Computed effects of sequence changes in an antibody Fv against a PAAR domain-containing protein

The target is a PAAR domain-containing protein from Gammaproteobacteria: MRTIIQGKKVILVGDTTTTGGKVLSGSPLANQTQALARKGDPVFCPACKATGMISEGSTLANIAGVEIALEGHKVTCGCPDGCKLVASA

Starting Fv, numbered sequentially along each chain: VH: QVQLVQSGAEVKKPGASVKVSCKASGYTFTNYEIHWVRQAPGQGLEWVGWIHPKDGVAFYAQKFRGRVTMTRDTSISTAYMELSRLRSDDTAVYYCARGPVRGLEELTGFDPWGRGTLVTVSS VL: QAVLTQPPSVSGAPGQRVTISCTGSSSNDFEEVDVHWYQQLPGTAPKLLIYENNKRPSGVPDRFSGSKSGTSASLAITGLQAEDEADYYCQSNVITSPGTVFGGGTQLTVL

Predicted starting complex, target first:
């Protein structure tokens, strides 16, 4: 079961984006079986053929001083309408 | 008519900092990444990093992390690159270039480029 | 980080065809990104020559063309002219980070 923070699911490596992107890495410290994404983590975007960066994070929760990424948080990439994180079920 | 106009050449001593400007015109500044690329004398192109002017988010090549800061002022459509703790091997021409559209367009390469700013680091 | 390998130099006579290769270090990653090419005339800034593997910007003659297959991309110049004497760089995005990389550059000499 995914952890929920501020009413939103946390983001794990392998989760997607609204443009079909894929979260590439995260912190192993919060979940030993799956790495948890944080602000600054890379997200590949197949629409842009480029890797973007998670640019939004939780104001309440962090790992090692870096904000945890949540579903609906922004990815800065080359897509025209921006790119938002999607938590896979 | 899209153009990037860079600040003039600079001469610096080792240990100093330099801040290069890149003023954009002829397009919507906040829609495009600005990339910085340098070229040491007689050498190839070396990517330094990018900034997205809409939100100020920047990403730097590993080699420059801790020494480079990229910023922008959207009110005057200008991007900046500051490089600190300069060394003699930082002597190079520093280019700004307009990167891909936020989204997809025919301009997914770097176009246009500024004319470059020569930074010379010597004692 | 990803590496793009180009020959250091190529040469050809006027009217001939030359090619410049750009080889990626990983075929799977290289297939996921586009390759772009830049021409840098002596003493000038680079200029976009080919984007998205094989597309020409307005104003670039059709004697310049690009292709990409497997781990390799190629810039071809036909009808070689004296003014084509320049340095040529390939460039692609890196998949594993928000970065990009240039090839080492190829100096074209027209004989």
């Amino acid at each position: 079961m995914r952890t929920i923070i501020q009413g939103k699911k946390v983001i794990l490596v392998g989760d997607t984006t609204t443009t079909g992107g894929k979260v590439l890495s995260g912190s192993p410290l919060a979940n030993q079986t799956q790495a948890l994404a944080r602000k600054g983590d890379p997200v590949f975007c197949p629409a842009c053929k480029a890797t973007g960066m998670i640019s939004e994070g939780s104001t309440l929760a962090n790992i090692a001083g870096v904000e945890i990424a949540l579903e609906g948080h922004k990815v800065t990439c080359g897509c025209p309408d921006g790119c938002k994180l999607v938590a896979s079920a | 008519q899209v153009q990037l106009v860079q600040s003039g050449a600079e001469v610096k001593k080792p240990g100093a900092s330099v801040k290069v400007s890149c003023k954009a015109s002829g397009y919507t500044f906040t829609n495009y990444e600005i990339h910085w690329v340098r070229q040491a004398p007689g050498q190839g192109l070396e990517w330094v990093g990018w900034i997205h002017p809409k939100d100020g988010v920047a990403f730097y090549a590993q080699k420059f992390r801790g020494r480079v800061t990229m910023t922008r002022d959207t009110s005057i459509s200008t991007a900046y690159m500051e490089l600190s703790r300069l060394r003699s091997d930082d002597t190079a021409v520093y280019y700004c270039a307009r990167g891909p559209v936020r989204g997809l367009e025919e301009l997914t390469g770097f176009d246009p480029w500024g004319r470059g700013t020569l930074v010379t680091v010597s004692s | 980080q990803a590496v793009l390998t180009q020959p250091p130099s190529v040469s050809g006579a006027p009217g001939q065809r030359v090619t410049i290769s750009c080889t990626g270090s990983s075929s799977n990653d290289f297939e996921e990104v586009d390759v772009h090419w830049y021409q840098q005339l002596p003493g000038t800034a680079p200029k976009l020559l080919i984007y998205e593997n094989n597309k020409r910007p307005s104003g670039v003659p059709d004697r310049f063309s690009g292709s990409k297959s497997g781990t390799s991309a190629s810039l071809a110049i036909t009808g070689l002219q004296a003014e084509d004497e320049a340095d040529y760089y390939c460039q692609s995005n890196v998949i594993t980070s928000p970065g990009t990389v240039f090839g080492g550059g190829t100096q074209l000499t027209v004989l």

All structures and shifts in binding described here are computed predictions, not laboratory measurements.

The first candidate combines VH Ala58Phe and VL Pro98Tyr. The alanine grazes target Met53, and the proline rests on target Thr51 and Gly52. Computed binding goes down sharply, so the starting design remains the current lead. No reliable pose emerges, but one or both aromatic rings may be too bulky here.

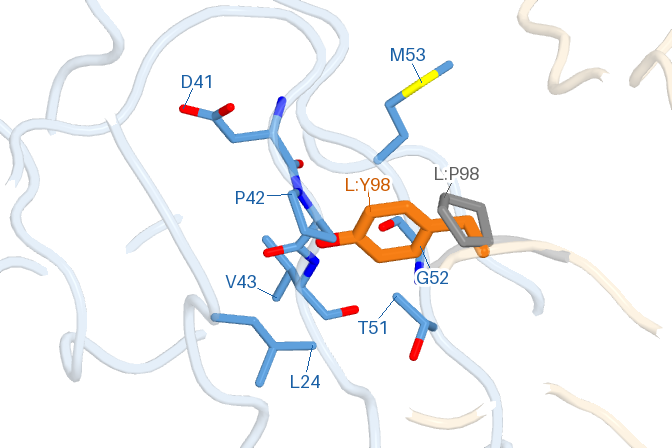
VL Pro98Tyr laid onto the earlier pose near target Thr51, Gly52 and Met53, with the old side chain gray, the new one orange and target residues blue. Dashes in these pictures mark polar contacts in a single prediction; a bond that most other predictions lack is treated as absent in the text.

The next candidate carries VH Arg102Gly, VL Asn93Arg and VL Ser97Tyr. VH Arg102 lies against target Cys79, while VL Ser97 brushes target Thr51. VL Asn93 hydrogen-bonds to the target Lys49 backbone and touches target Ala50. Computed binding drops steeply, and the changes are discarded. The complex cannot be modelled confidently, which leaves the cause open.

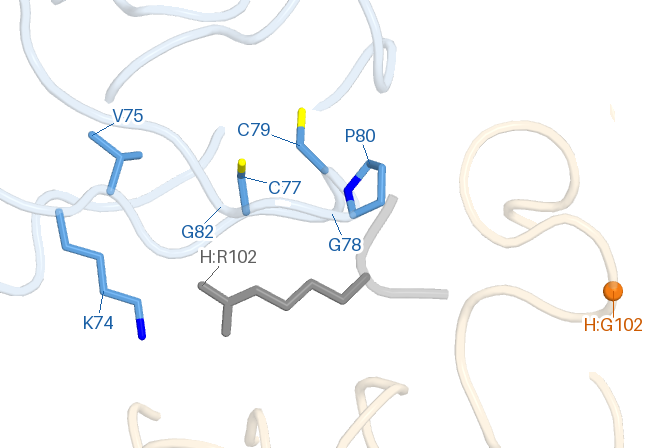
VH Arg102Gly laid onto the earlier pose near target Gly78, Cys79 and Pro80.

VH Glu33Gln is paired with VL Asn93Gln. The glutamate hardly reaches target Cys77, and the asparagine contacts target Lys49 and Ala50. Computed binding goes up, making this the current lead. VH Gln33 hydrogen-bonds to the target Cys77 backbone and meets target Gly78, while VL Gln93 retains only the alanine contact. Nearby, VH His52 gains target Pro80 and a hydrogen bond to the target Cys79 backbone, and VH Lys54 forms a salt bridge with target Asp81. A closer fit to this loop probably helps, although neither change is isolated.

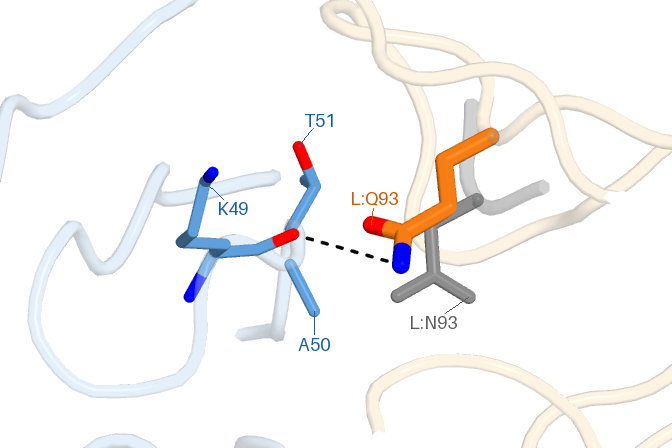
VL Asn93Gln beside target Lys49, Ala50 and Thr51.

VH Gln33Gly and VL Gln93Phe replace both glutamines, the first at target Cys77 and Gly78 and the second at target Ala50. Computed binding goes down, so the glutamines stay. The glycine makes no lasting contact, the phenylalanine still touches target Ala50, and VH Trp50 shifts from target Thr76 to Cys77. Losing either amide could be responsible.

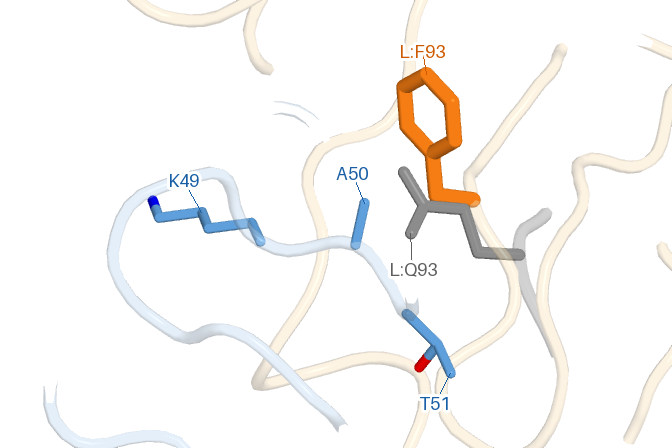
VL Gln93Phe beside target Lys49, Ala50 and Thr51.

VL Val94Asn and VL Thr96Arg alter lightly engaged residues, the valine near target Thr51 and the threonine near target Leu24 and Pro42. The pair raises computed binding and is carried forward. VL Asn94 hydrogen-bonds to target Thr51 through its own backbone, whereas VL Arg96 only skims target Pro42. The new bond may contribute, but the two effects cannot be separated.

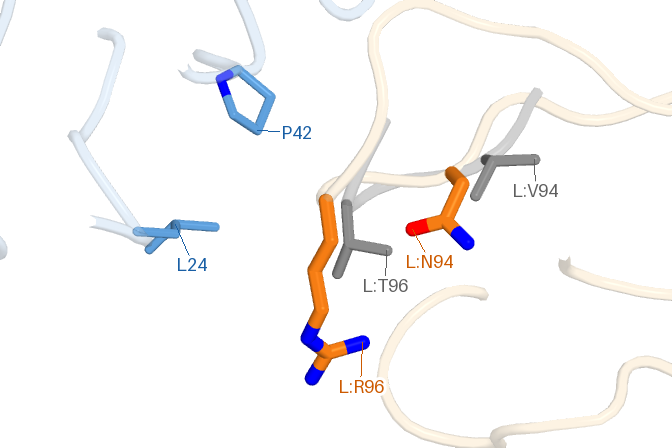
VL Thr96Arg and Val94Asn with target Leu24 and Pro42.

VH Val101Thr alone replaces a valine that sits against target Pro80. Computed binding rises, and the threonine joins the current lead. It lies only loosely near target Ala47, Cys48, Gly78 and Pro80, but VH His52 now reaches target Gly78 and VH Arg102 meets target Cys79. Exchanging a methyl for a hydroxyl preserves the branched shape and may better suit the polar backbone of these loops.

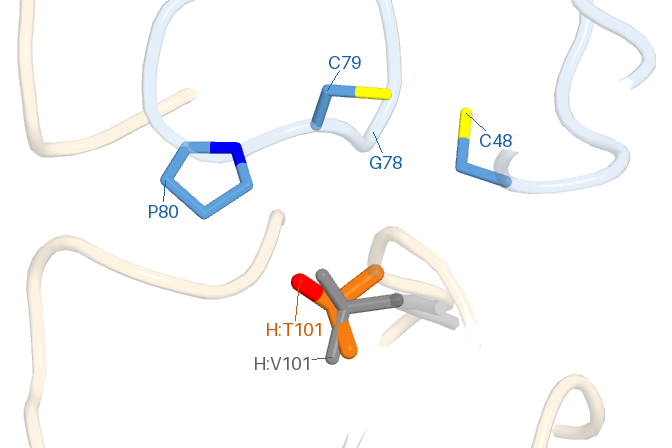
VH Val101Thr among target Cys48, Gly78, Cys79 and Pro80.

Another candidate brings together VL Val33Ile, Gly99Asp and Thr100Ser. Of the old residues, only the valine has a steady partner, target Phe44. Computed binding is essentially unchanged, and the current lead stands. None of the new residues holds a contact, and VL Ile95 and Pro98 lose some packing, apparently at little net cost.

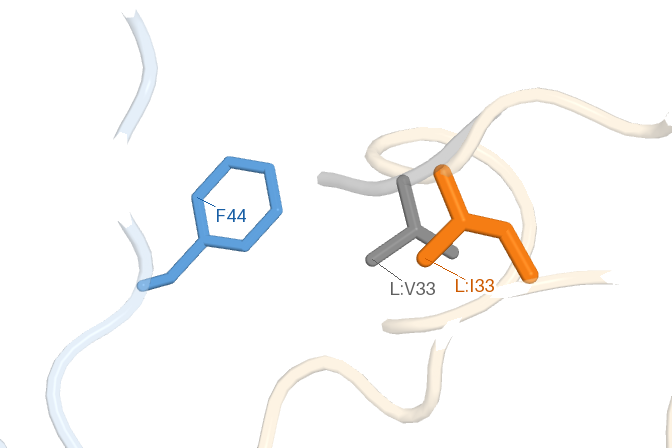
VL Val33Ile near target Phe44.

VH Gln33Leu removes the amide that bonds to the target Cys77 backbone beside Gly78. This lowers computed binding, so glutamine is kept. Leucine still touches target Gly78, but its side chain cannot hydrogen-bond. Because the change is made alone, it suggests that this position prefers a polar group to hydrocarbon of similar size.

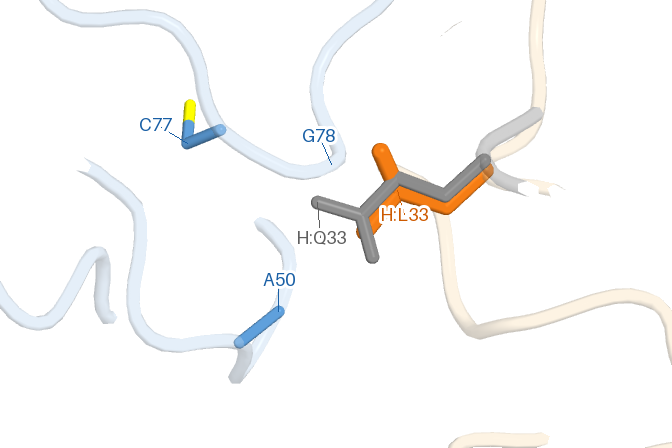
VH Gln33Leu with target Ala50, Cys77 and Gly78.

VL Ile95Gln accompanies VL Pro98Asn. The isoleucine lies against target Leu24 and Phe44, and the proline covers target Pro42, Gly52 and Met53. Computed binding falls, and neither change is retained. The glutamine keeps only target Phe44, and the asparagine has no stable contact. Polar amides are probably a poor match for this largely nonpolar patch.

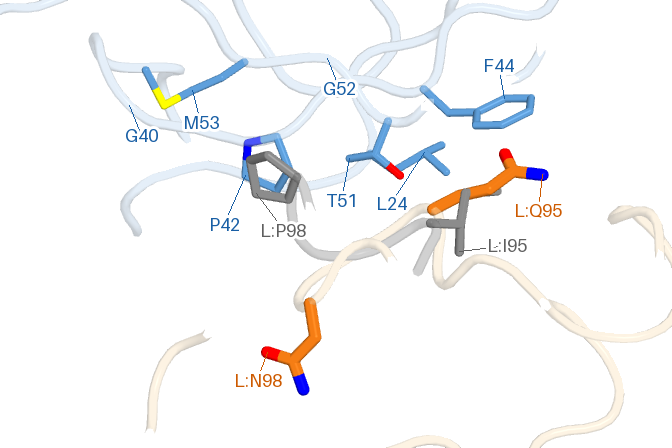
VL Ile95Gln and Pro98Asn with target Leu24, Pro42, Phe44, Gly52 and Met53.

VL Glu52Leu replaces an acid that scarcely reaches target Lys49. Computed binding holds about level, leaving the current lead in place. Leucine is similarly peripheral, so the negative charge seems to contribute little.

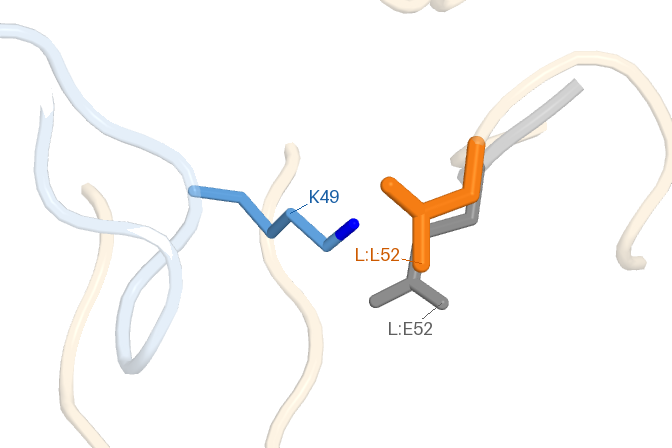
VL Glu52Leu near target Lys49.

VH His52Asn is combined with VL Gln93Ile. The histidine fits against target Thr76, Gly78 and Pro80 and bonds to the target Cys79 backbone. In the current lead, the glutamine touches target Phe44 and Ala50 and bonds to the target Thr51 backbone. A large fall in computed binding rules the pair out. VH Asn52 bonds to the backbone of target Cys77 and Cys79 but lacks the ring's packing, and VH Gln33 loses its hydrogen bond. VL Ile93 keeps only target Phe44. The asparagine's bonds apparently cannot offset the losses across both sites.

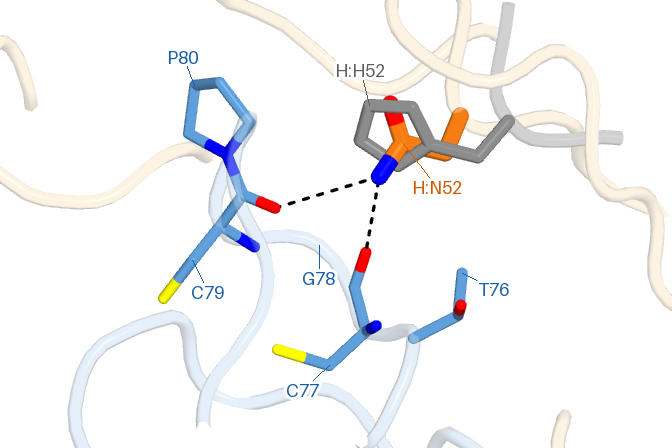
VH His52Asn beside target Thr76 through Pro80.

The following candidate has VH Asp55Glu, VH Val57Met and VL Glu52Gly. VH Asp55 forms a salt bridge with target Lys74 and a hydrogen bond with target Thr76, VH Val57 touches target Ser55 and Thr76, and VL Glu52 grazes target Lys49. Computed binding goes far down, and the candidate is set aside. The longer VH Glu55 keeps the salt bridge but loses the hydrogen bond, VH Met57 additionally reaches target Met53, and VL Gly52 makes no steady contact. The lost bond or crowding around target Thr76 is a plausible cause.

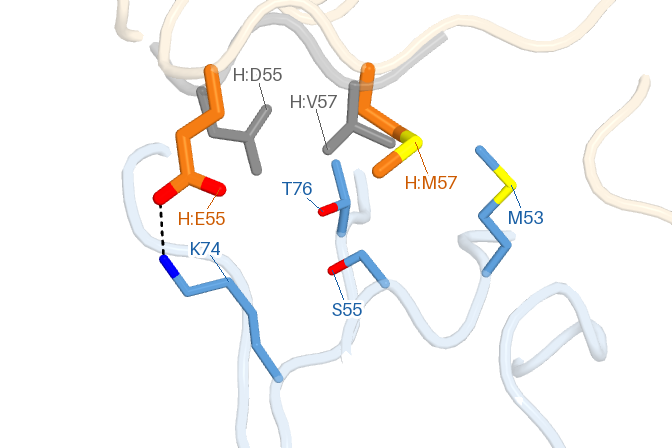
VH Val57Met and Asp55Glu with target Met53, Ser55, Lys74 and Thr76.

VH Thr101Asp and VH Arg102Lys replace the threonine lying loosely near target Cys48 and Gly78 and the arginine resting on target Cys79. Computed binding drops markedly, so the current lead is unchanged. The aspartate finds no steady partner, and the lysine settles on target Ala47 and Cys48 instead. An unpaired charge or a weaker hold on the target Cys79 loop may explain the decline.

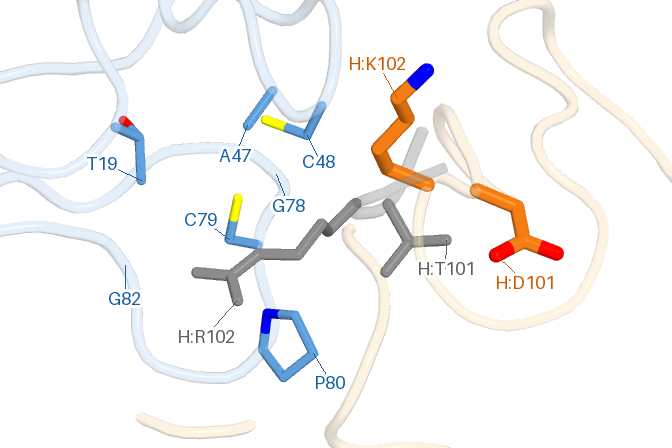
VH Arg102Lys and Thr101Asp with target Ala47, Cys48, Gly78, Cys79 and Pro80.

VH Pro100Val comes with VL Asn94Val, a reversion, and VL Thr100Ser. The proline touches target Ala50, the asparagine's backbone bonds to target Thr51, and the threonine has no lasting contact. Computed binding goes up, and all three enter the current lead. The new residues hardly engage the target, but VH Thr101 and Arg102 now meet target Cys48, the arginine adding a backbone-to-backbone hydrogen bond. Some packing at target Gly78 and Cys79 is lost. Removing the rigid proline may let the VH loop reposition, although that change is not tested alone.

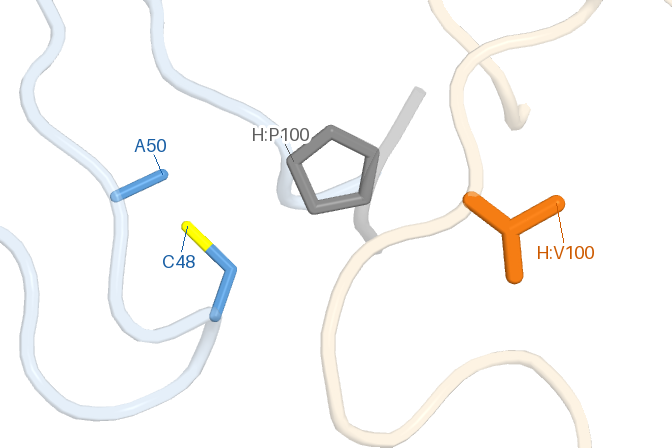
VH Pro100Val near target Cys48 and Ala50.

VH Gln33Asn and VL Gln93Asn shorten the side chains that contact the target Cys77 backbone and target Ala50, respectively. Computed binding stays about the same, and the glutamines remain. Both asparagines make only glancing contacts, and the bonds to target Cys77 and Cys48 disappear. The contacts do not explain this tolerance, but a neutral amide at VH position 33 may matter more than one particular bond.

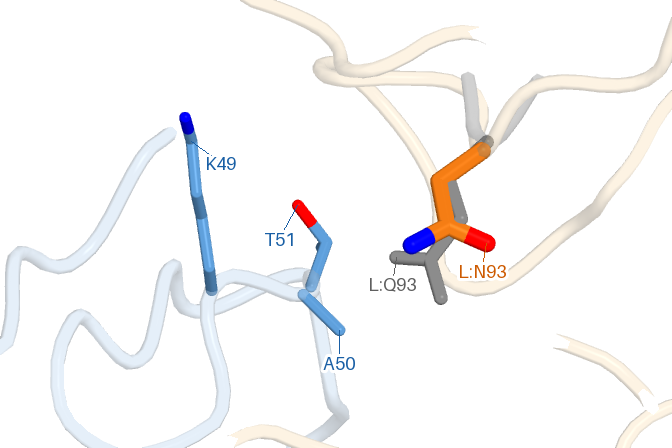
VL Gln93Asn beside target Lys49, Ala50 and Thr51.

The best design carries VH Glu33Gln, Pro100Val and Val101Thr with VL Asn93Gln, Thr96Arg and Thr100Ser. Its interface is confidently modelled, and its computed binding is far above that of the starting Fv.

Its sequence is: VH: QVQLVQSGAEVKKPGASVKVSCKASGYTFTNYQIHWVRQAPGQGLEWVGWIHPKDGVAFYAQKFRGRVTMTRDTSISTAYMELSRLRSDDTAVYYCARGVTRGLEELTGFDPWGRGTLVTVSS VL: QAVLTQPPSVSGAPGQRVTISCTGSSSNDFEEVDVHWYQQLPGTAPKLLIYENNKRPSGVPDRFSGSKSGTSASLAITGLQAEDEADYYCQSQVIRSPGSVFGGGTQLTVL

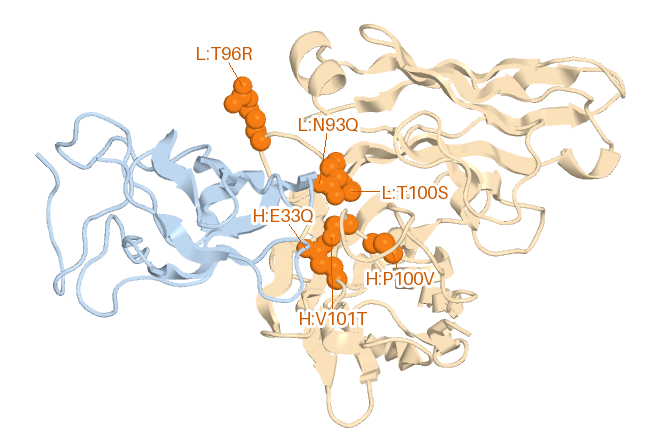
The final complex, with the target pale blue, the binder pale orange and side chains that differ from the start as orange spheres.

The predictions favor a binder that grips target Lys74 through Asp81 with VH. That grip uses a neutral amide at VH position 33, the rings of VH Trp50 and His52, compact VH Asp55 and Val57, and VH Lys54 opposite target Asp81. Small, polar VH Thr101 and the backbone of VH Arg102 engage target Gly78 and Cys48, perhaps helped by the absence of proline at VH position 100. In VL, the predictions favor Asp34 opposite target Lys49, an amide at position 93, and nonpolar Ile95 and Pro98 along target Thr51 to Met53. They disfavor leucine at VH position 33. With less certainty, because the changes come in groups, they also argue against glycine there, replacing VH His52 or Arg102, enlarging VH positions 55, 57 and 58, an acid at VH position 101, non-amide residues at VL position 93, and polar or bulky replacements for VL Ile95 and Pro98.